User: The target is a maltogenic amylase-like C-terminal domain-containing protein from Streptomyces, possibly just one domain of it.

Target sequence: MLAFLREYEDDLVLCVHNFSRFAQPTELDLRTYDGRHPVELIGGVRFPAIGELPYLLTLQGHGFYWFRLTRVASRIGRR

Starting nanobody, numbered sequentially like the target: EVQLVESGGGLVQTGDSLRLSCAASGSVLSNNDVAWFRQAPGKQRELVARVSSSGSTTYADFAKVRFTISRDTAKQTVYLQMSSLRPEDTAVYYCAVLYRLRLYWGQGTQVTVSS

Computed backbone of the complex, before any changes:
């Protein structure tokens, strides 16, 4: 299981990759990003908000997630 | 505009080798994460290999011994060298890049491995 962050300007993307053939659960420490919502880059699916607890994900074999970590609703109005 | 073009696929026999290429416009492949994926008919798209912005590489377990990802910055090309090919490697192979936190895909190249 490989997880890492990429940052550009005000944007933040979390990449999570499962290189194993087995489905794997993972718990990520994302407390620094409390209050953000992961939104998938491919399908646009919004995941639950990041909080104080470990962030639980399960990836299928050879599966992946690429999330934009969006700020709370006030960011949507920033333009 | 970011454009990715895969090439190098084809029909081969079990045990053969192929080198896939992913060419990009501009300097997109210099300092960005690039990955190869594949999708067989009726299956989900799966991760094959990645090369990070710093040049580190990671492979899916089925690829770890038989496949090598590499980057040629001068040619703005990322390669997937595949050896000891098997029928289960038959798929459309895609490259993808995360450029300025946007995901770009190529059109894919077909690899068919006959027994």
């Amino acid at each position: 299981m490989l997880a890492f962050l990429r940052e550009y300007e005000d944007d933040l993307v979390l990449c999570v990759h499962n290189f194993s053939r087995f489905a794997q659960p993972t718990e990520l420490d994302l407390r620094t990003y409390d209050g953000r919502h992961p939104v998938e880059l491919i399908g646009g699916v919004r995941f639950p908000a990041i909080g104080e607890l470990p962030y639980l994900l399960t990836l299928q074999g050879h599966g992946f997630y690429w999330f934009r970590l969006t700020r709370v609703a006030s960011r949507i109005g920033r333009r | 505009e970011v454009q990715l073009v895969e090439s190098g696929g084809g029909l081969v026999q079990t045990g053969d080798s192929l080198r896939l290429s992913c060419a990009a416009s501009g300097s997109v492949l210099s300092n960005n994460d690039v990955a190869w994926f594949r999708q067989a008919p009726g299956k989900q798209r799966e991760l094959v290999a990645r090369v990070s912005s710093s040049g580190s590489t990671t492979y899916a377990d089925f690829a770890k011994v038989r496949f090598t990802i590499s980057r040629d910055t001068a040619k703005q090309t990322v390669y997937l060298q595949m050896s000891s090919l098997r029928p289960e490697d038959t798929a459309v192979y895609y490259c993808a890049v995360l450029y300025r936190l946007r995901l770009y895909w190529g059109q894919g190249t077909q690899v068919t491995v006959s027994s």

Expert: No experiment stands behind these structures or binding outcomes; all are predictions.

User: What does the first round, L98Q in the binder's CDR3, do?

Expert: Predicted binding is sharply reduced. L98 rests against the target's R6, and with glutamine the model cannot place the binder reliably. Arginine has a long hydrocarbon stem, which leucine may suit better than a polar amide does. The starting design remains the current lead.

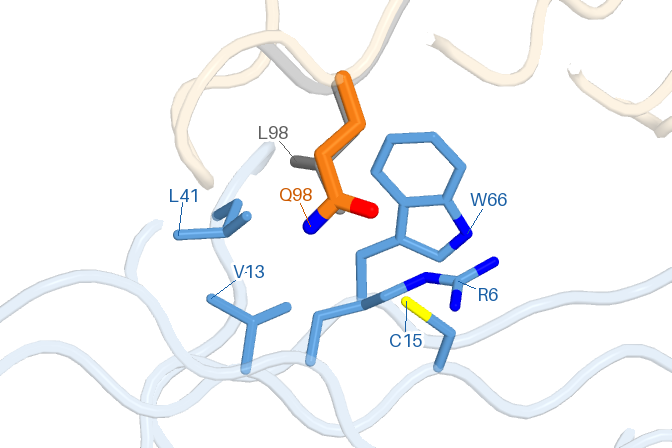
L98Q near target R6, V13 and W66, with the old side chain gray, the new one orange and target residues blue. Throughout, dashed lines are the polar contacts of just the one model drawn; some don't hold up in repeat predictions, and the text doesn't count them.

User: How about L98Y/R100H, both in CDR3?

Expert: The pair underperforms in silico and is dropped. In the current lead, L98 meets target R6, while binder R100 lies against target Y8 and hydrogen-bonds to it. The variant's pose is uncertain, and neither swap can be blamed individually.

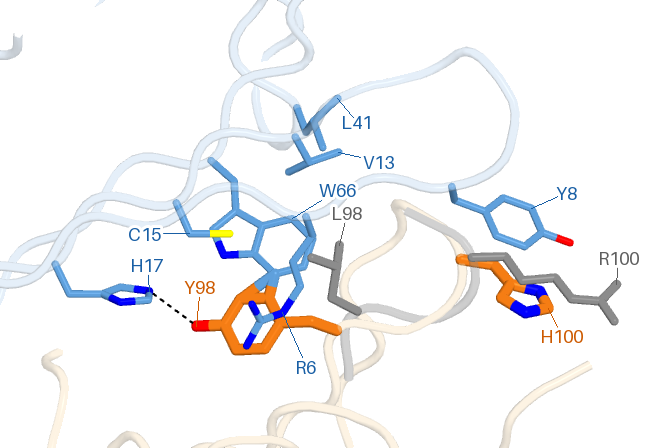
L98Y/R100H with target R6, Y8, V13 and W66.

User: And L103W, further along CDR3?

Expert: The modelled interface improves greatly, making this the current lead. Leucine touches target I42 and W66; tryptophan keeps W66 and trades I42 for C15. Its broad ring probably covers this hydrophobic strand surface more fully.

Elsewhere, binder L47 gains target H62 and F64, and binder W105 also reaches F64. Binder R50 loses target F4 and binder R100 lets go of target Y8, so those contacts appear dispensable.

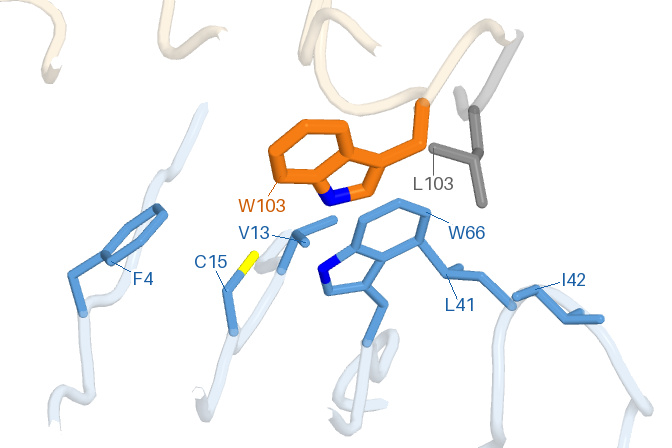
L103W with target C15, I42 and W66.

User: What happens with D33I in CDR1 together with S53M in CDR2?

Expert: This variant is far less likely to bind, by the model, and has no dependable pose. Binder D33 touches target F4 and forms a salt bridge with target R6, to which binder S53 also hydrogen-bonds. Two hydrophobic replacements plausibly leave that arginine's charge without partners, though their effects cannot be separated.

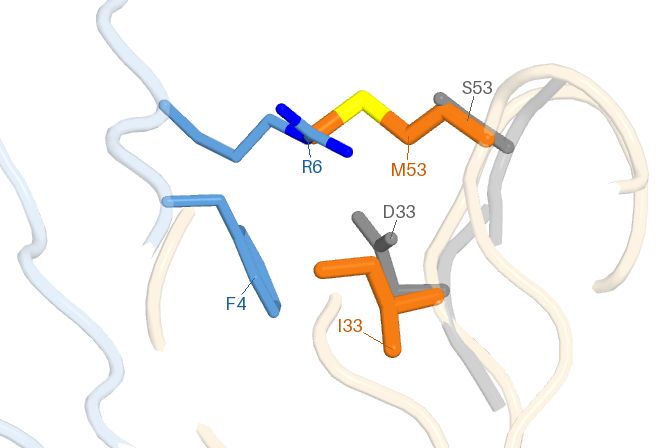
D33I/S53M overlaid on the earlier design's pose, with target F4 and R6.

User: What about D33N alone?

Expert: It is expected to hurt badly, and the binder's placement is again uncertain. Asparagine keeps roughly the size of aspartate and can still hydrogen-bond, but it carries no charge. That points to the salt bridge with target R6 as the important feature of D33.

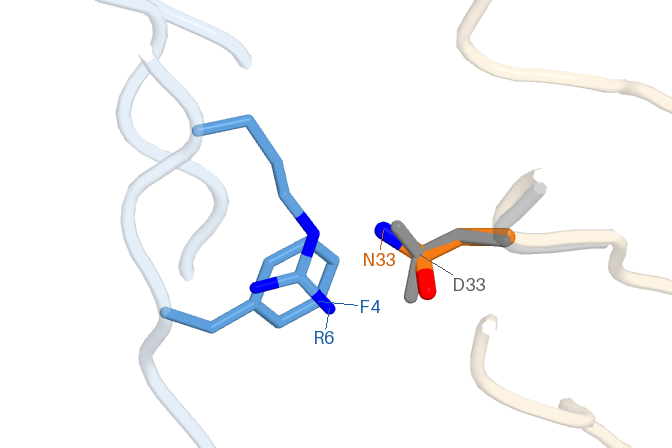
D33N overlaid on the earlier design's pose, with target F4 and R6.

User: How does T58W in CDR2 fare?

Expert: It underperforms heavily in silico. T58 sits against F19 in a target loop. Tryptophan could in principle stack with that ring, but the model finds no convincing arrangement. The bulk may be hard to accommodate among the current lead's other side chains.

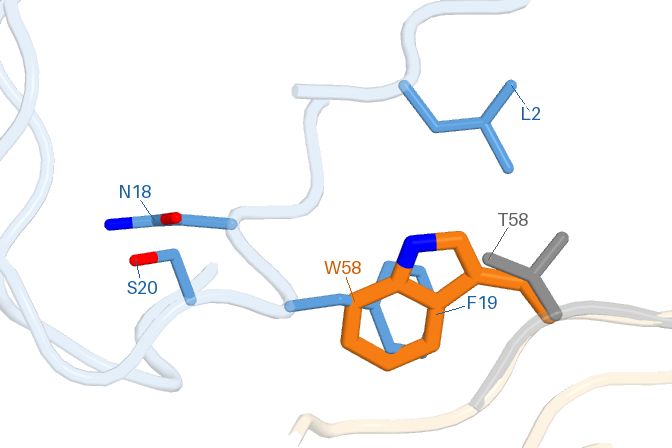
T58W overlaid on the earlier design's pose, with target L2, F19 and S20.

User: What does L101G do in CDR3?

Expert: Predicted binding drops steeply, with no trustworthy pose. L101 nestles among target R6, E7, Y8, D11 and V13, and its backbone hydrogen-bonds to target R68. Glycine removes the side chain filling that niche and may also loosen the loop.

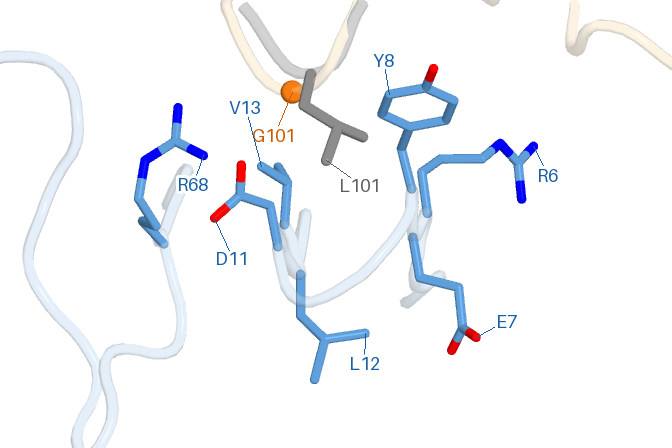
L101G overlaid on the earlier design's pose, with target R6, Y8, V13 and R68.

User: And T58Y?

Expert: The modelled interface deteriorates severely. Threonine's contact with target F19 gives way to an unresolved pose. Tyrosine is smaller than tryptophan, but its ring may still be awkward in these surroundings.

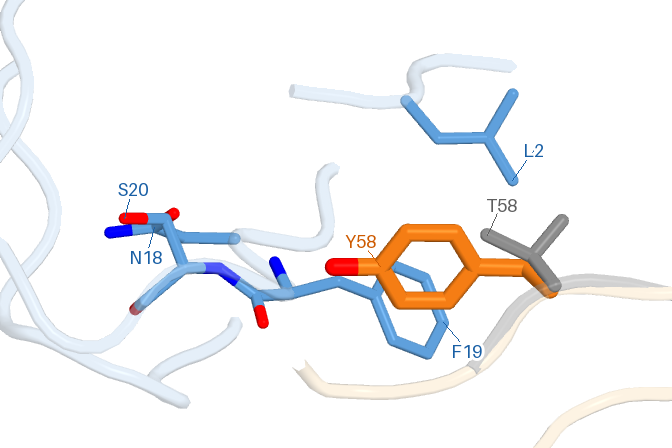
T58Y overlaid on the earlier design's pose, with target L2, F19 and S20.

User: What comes of W103T?

Expert: By the model, binding becomes much less likely, and the complex is poorly defined. Threonine is short and partly polar, so it probably cannot cover target C15 and W66 as tryptophan does. Together with the leucine result, this suggests that position 103 benefits from a large hydrophobic surface.

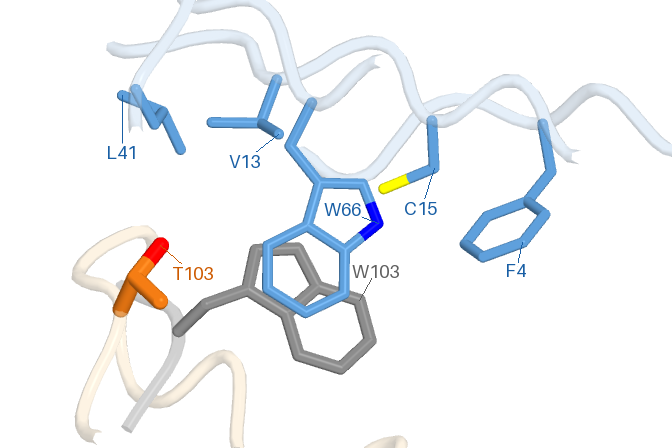
W103T with target V13, C15 and W66.

User: How does T58F compare?

Expert: Predicted binding is greatly reduced, although here there is a pose to inspect. Phenylalanine keeps target F19 and adds target L2. Meanwhile binder R50 leaves F19 for target F4, and binder L47 loses its side-on contact with target H62 and F64. The ring may be competing with R50 for room, so a local gain comes with losses nearby.

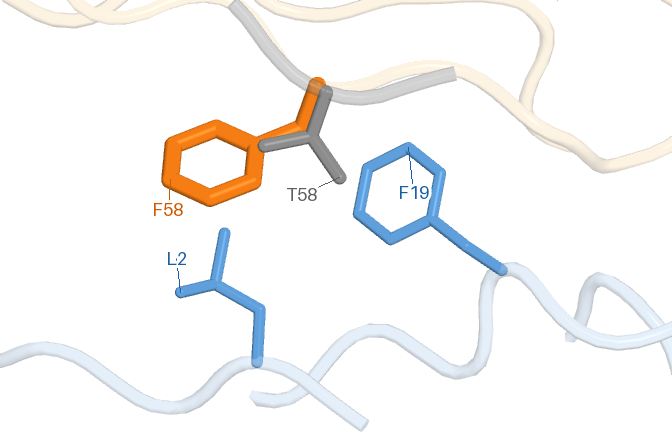
T58F with target L2 and F19.

User: What about L101H?

Expert: This swap is expected to hurt considerably. Leucine's contacts with target R6, E7, Y8, D11 and V13 have no reliable counterpart in the variant. Although that niche includes charged residues, a flat, polar ring may fit it less well than a branched hydrocarbon.

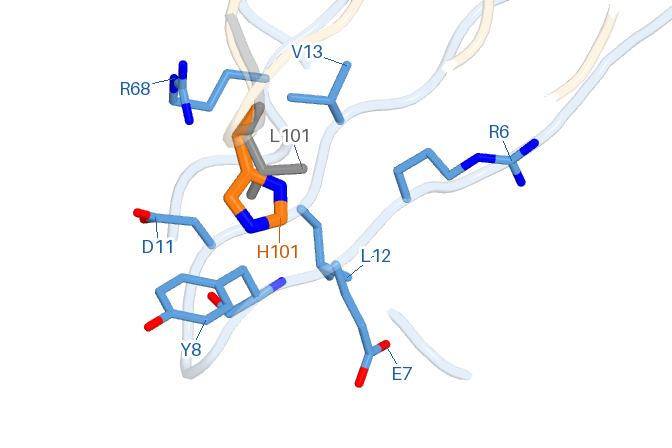
L101H overlaid on the earlier design's pose, with target R6, Y8, D11 and V13.

User: And Y59L in CDR2?

Expert: It outperforms the current lead in silico and takes its place, carrying L103W along. Tyrosine and leucine both only graze target F19, and the contact gained is elsewhere, between binder L101 and target L12. The contacts do not really explain the improvement.

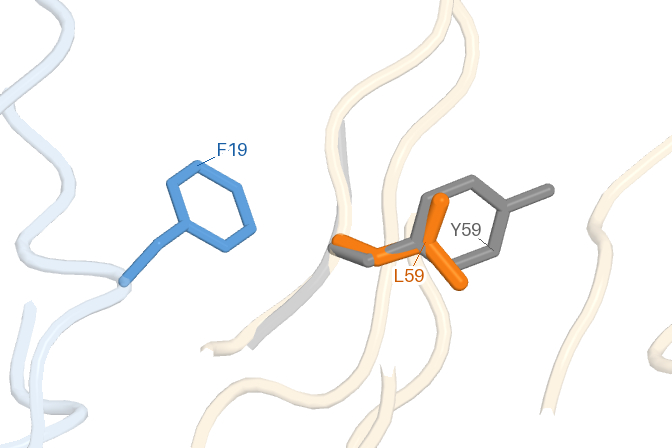
Y59L with target F19.

User: What happens with T58Y/R100D?

Expert: The modelled interface deteriorates sharply, leaving the pose in doubt. In the current lead, T58 touches target F19 and R100 is back against target Y8. Aspartate reverses a charge near the target's acidic E7 and D11, which could be unfavorable. However, T58Y has already fared poorly alone, so R100D's share is unknown.

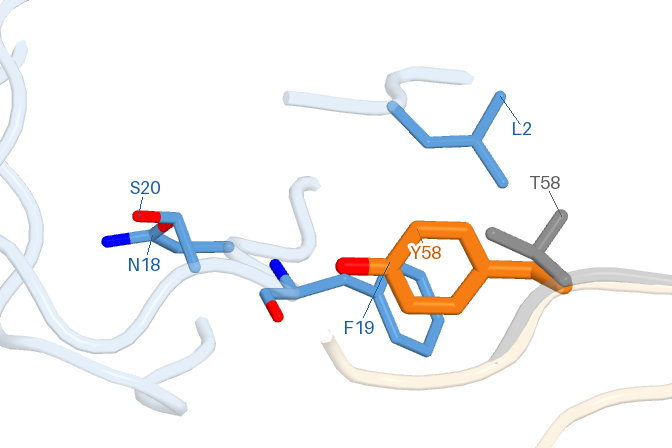
T58Y from the T58Y/R100D variant, overlaid on the earlier design's pose, with target L2 and F19.

User: How does L101Q do?

Expert: It is much less likely to bind, by the model, which cannot settle on a placement. Leucine now touches target L12 as well as R6, E7, Y8, D11 and V13. Glutamine has comparable bulk but a polar tip, suggesting that the niche needs hydrophobic character as well as volume.

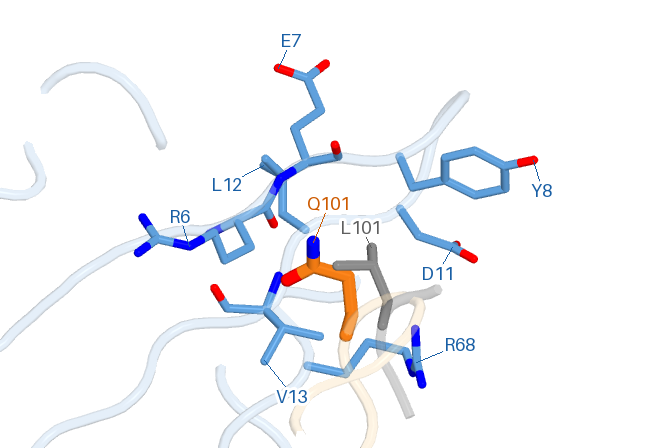
L101Q overlaid on the earlier design's pose, with target R6, Y8, L12 and V13.

User: What about T58W in CDR2 with R102D in CDR3?

Expert: Predicted binding falls a long way, and no firm pose emerges. T58 contacts target F19, while R102 only skims target R68. Aspartate might in principle pair with that arginine, but any benefit is hidden in a variant that also carries T58W, already unfavorable alone.

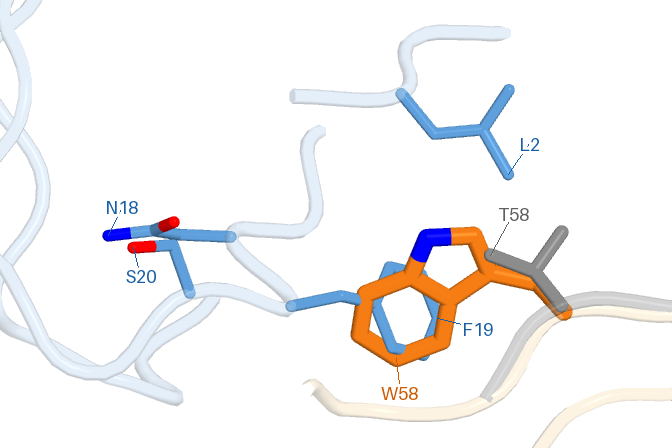
T58W from the T58W/R102D variant, overlaid on the earlier design's pose, with target L2 and F19.

User: And R50L/T58Y, both in CDR2?

Expert: Predicted binding is improved, and the pair joins the current lead. R50 touches target L2 and F19 but holds its positive charge close to target R6. Leucine removes that clash of charges, keeps both contacts and adds target F4 and H17. Y58 reaches target L2 as well as F19.

Every earlier aromatic at 58 sits alongside R50 and fares poorly, so the shorter leucine may make room for a ring. R50L is not tested alone, however, so whether tyrosine helps or is merely tolerated stays open.

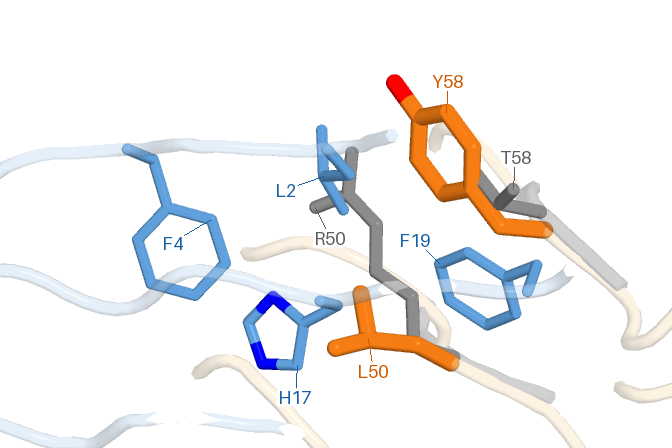
R50L/T58Y with target L2, F4, H17 and F19.

User: What does L101H do on this background?

Expert: It underperforms by a wide margin in silico and is not kept. Leucine still fills the niche of target R6, E7, Y8, D11 and V13, with its backbone bonded to target R68, whereas histidine yields no credible pose. The CDR2 changes do not seem to relax the preference at 101.

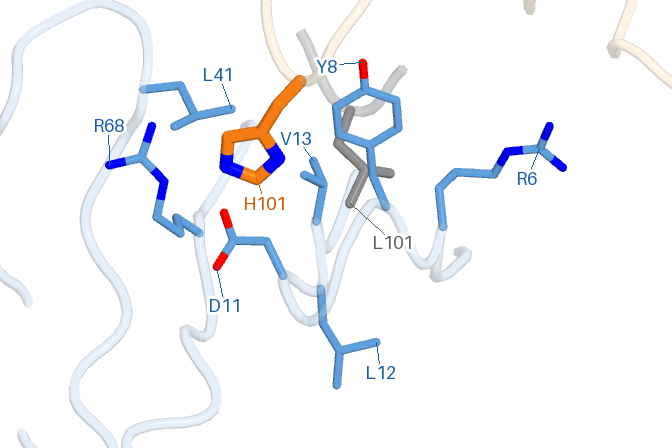
L101H with target R6, Y8, D11, V13 and R68.

User: Which design comes out best overall?

Expert: The one carrying R50L/T58Y/Y59L/L103W. Its predicted binding is far better than the starting design's, and its interface is modelled with confidence.

Final sequence: EVQLVESGGGLVQTGDSLRLSCAASGSVLSNNDVAWFRQAPGKQRELVALVSSSGSTYLADFAKVRFTISRDTAKQTVYLQMSSLRPEDTAVYYCAVLYRLRWYWGQGTQVTVSS

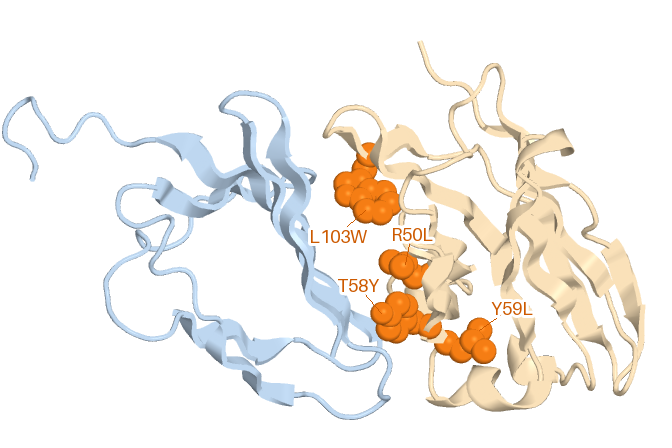
The whole final complex, with the target pale blue, the binder pale orange and side chains that differ from the start as orange spheres.

User: So what does this target want from a binder?

Expert: The predictions favor hydrophobic coverage of its strands, with polar partners for R6. In CDR3, that means tryptophan at 103 over target C15 and W66, leucine at 101 in the niche around target Y8 and V13, and leucine at 98 beside target R6. Binder D33 supplies the negative charge for R6, with a hydrogen bond from binder S53. In CDR2, they favor L50 together with Y58 over the target's L2, F4, H17 and F19 patch, and L59 for reasons that remain unclear.

The binder's framework also contributes in the model, though no round varies it. F37 and W105 cover target F64 and W66, E46 and L47 hydrogen-bond to target H62, and D61 bonds to the target's F19 to R21 loop and to H62.

The predictions argue against neutralizing D33, putting glutamine at 98, making 101 tiny or polar, shrinking 103, and placing an aromatic ring at 58 while arginine remains at 50.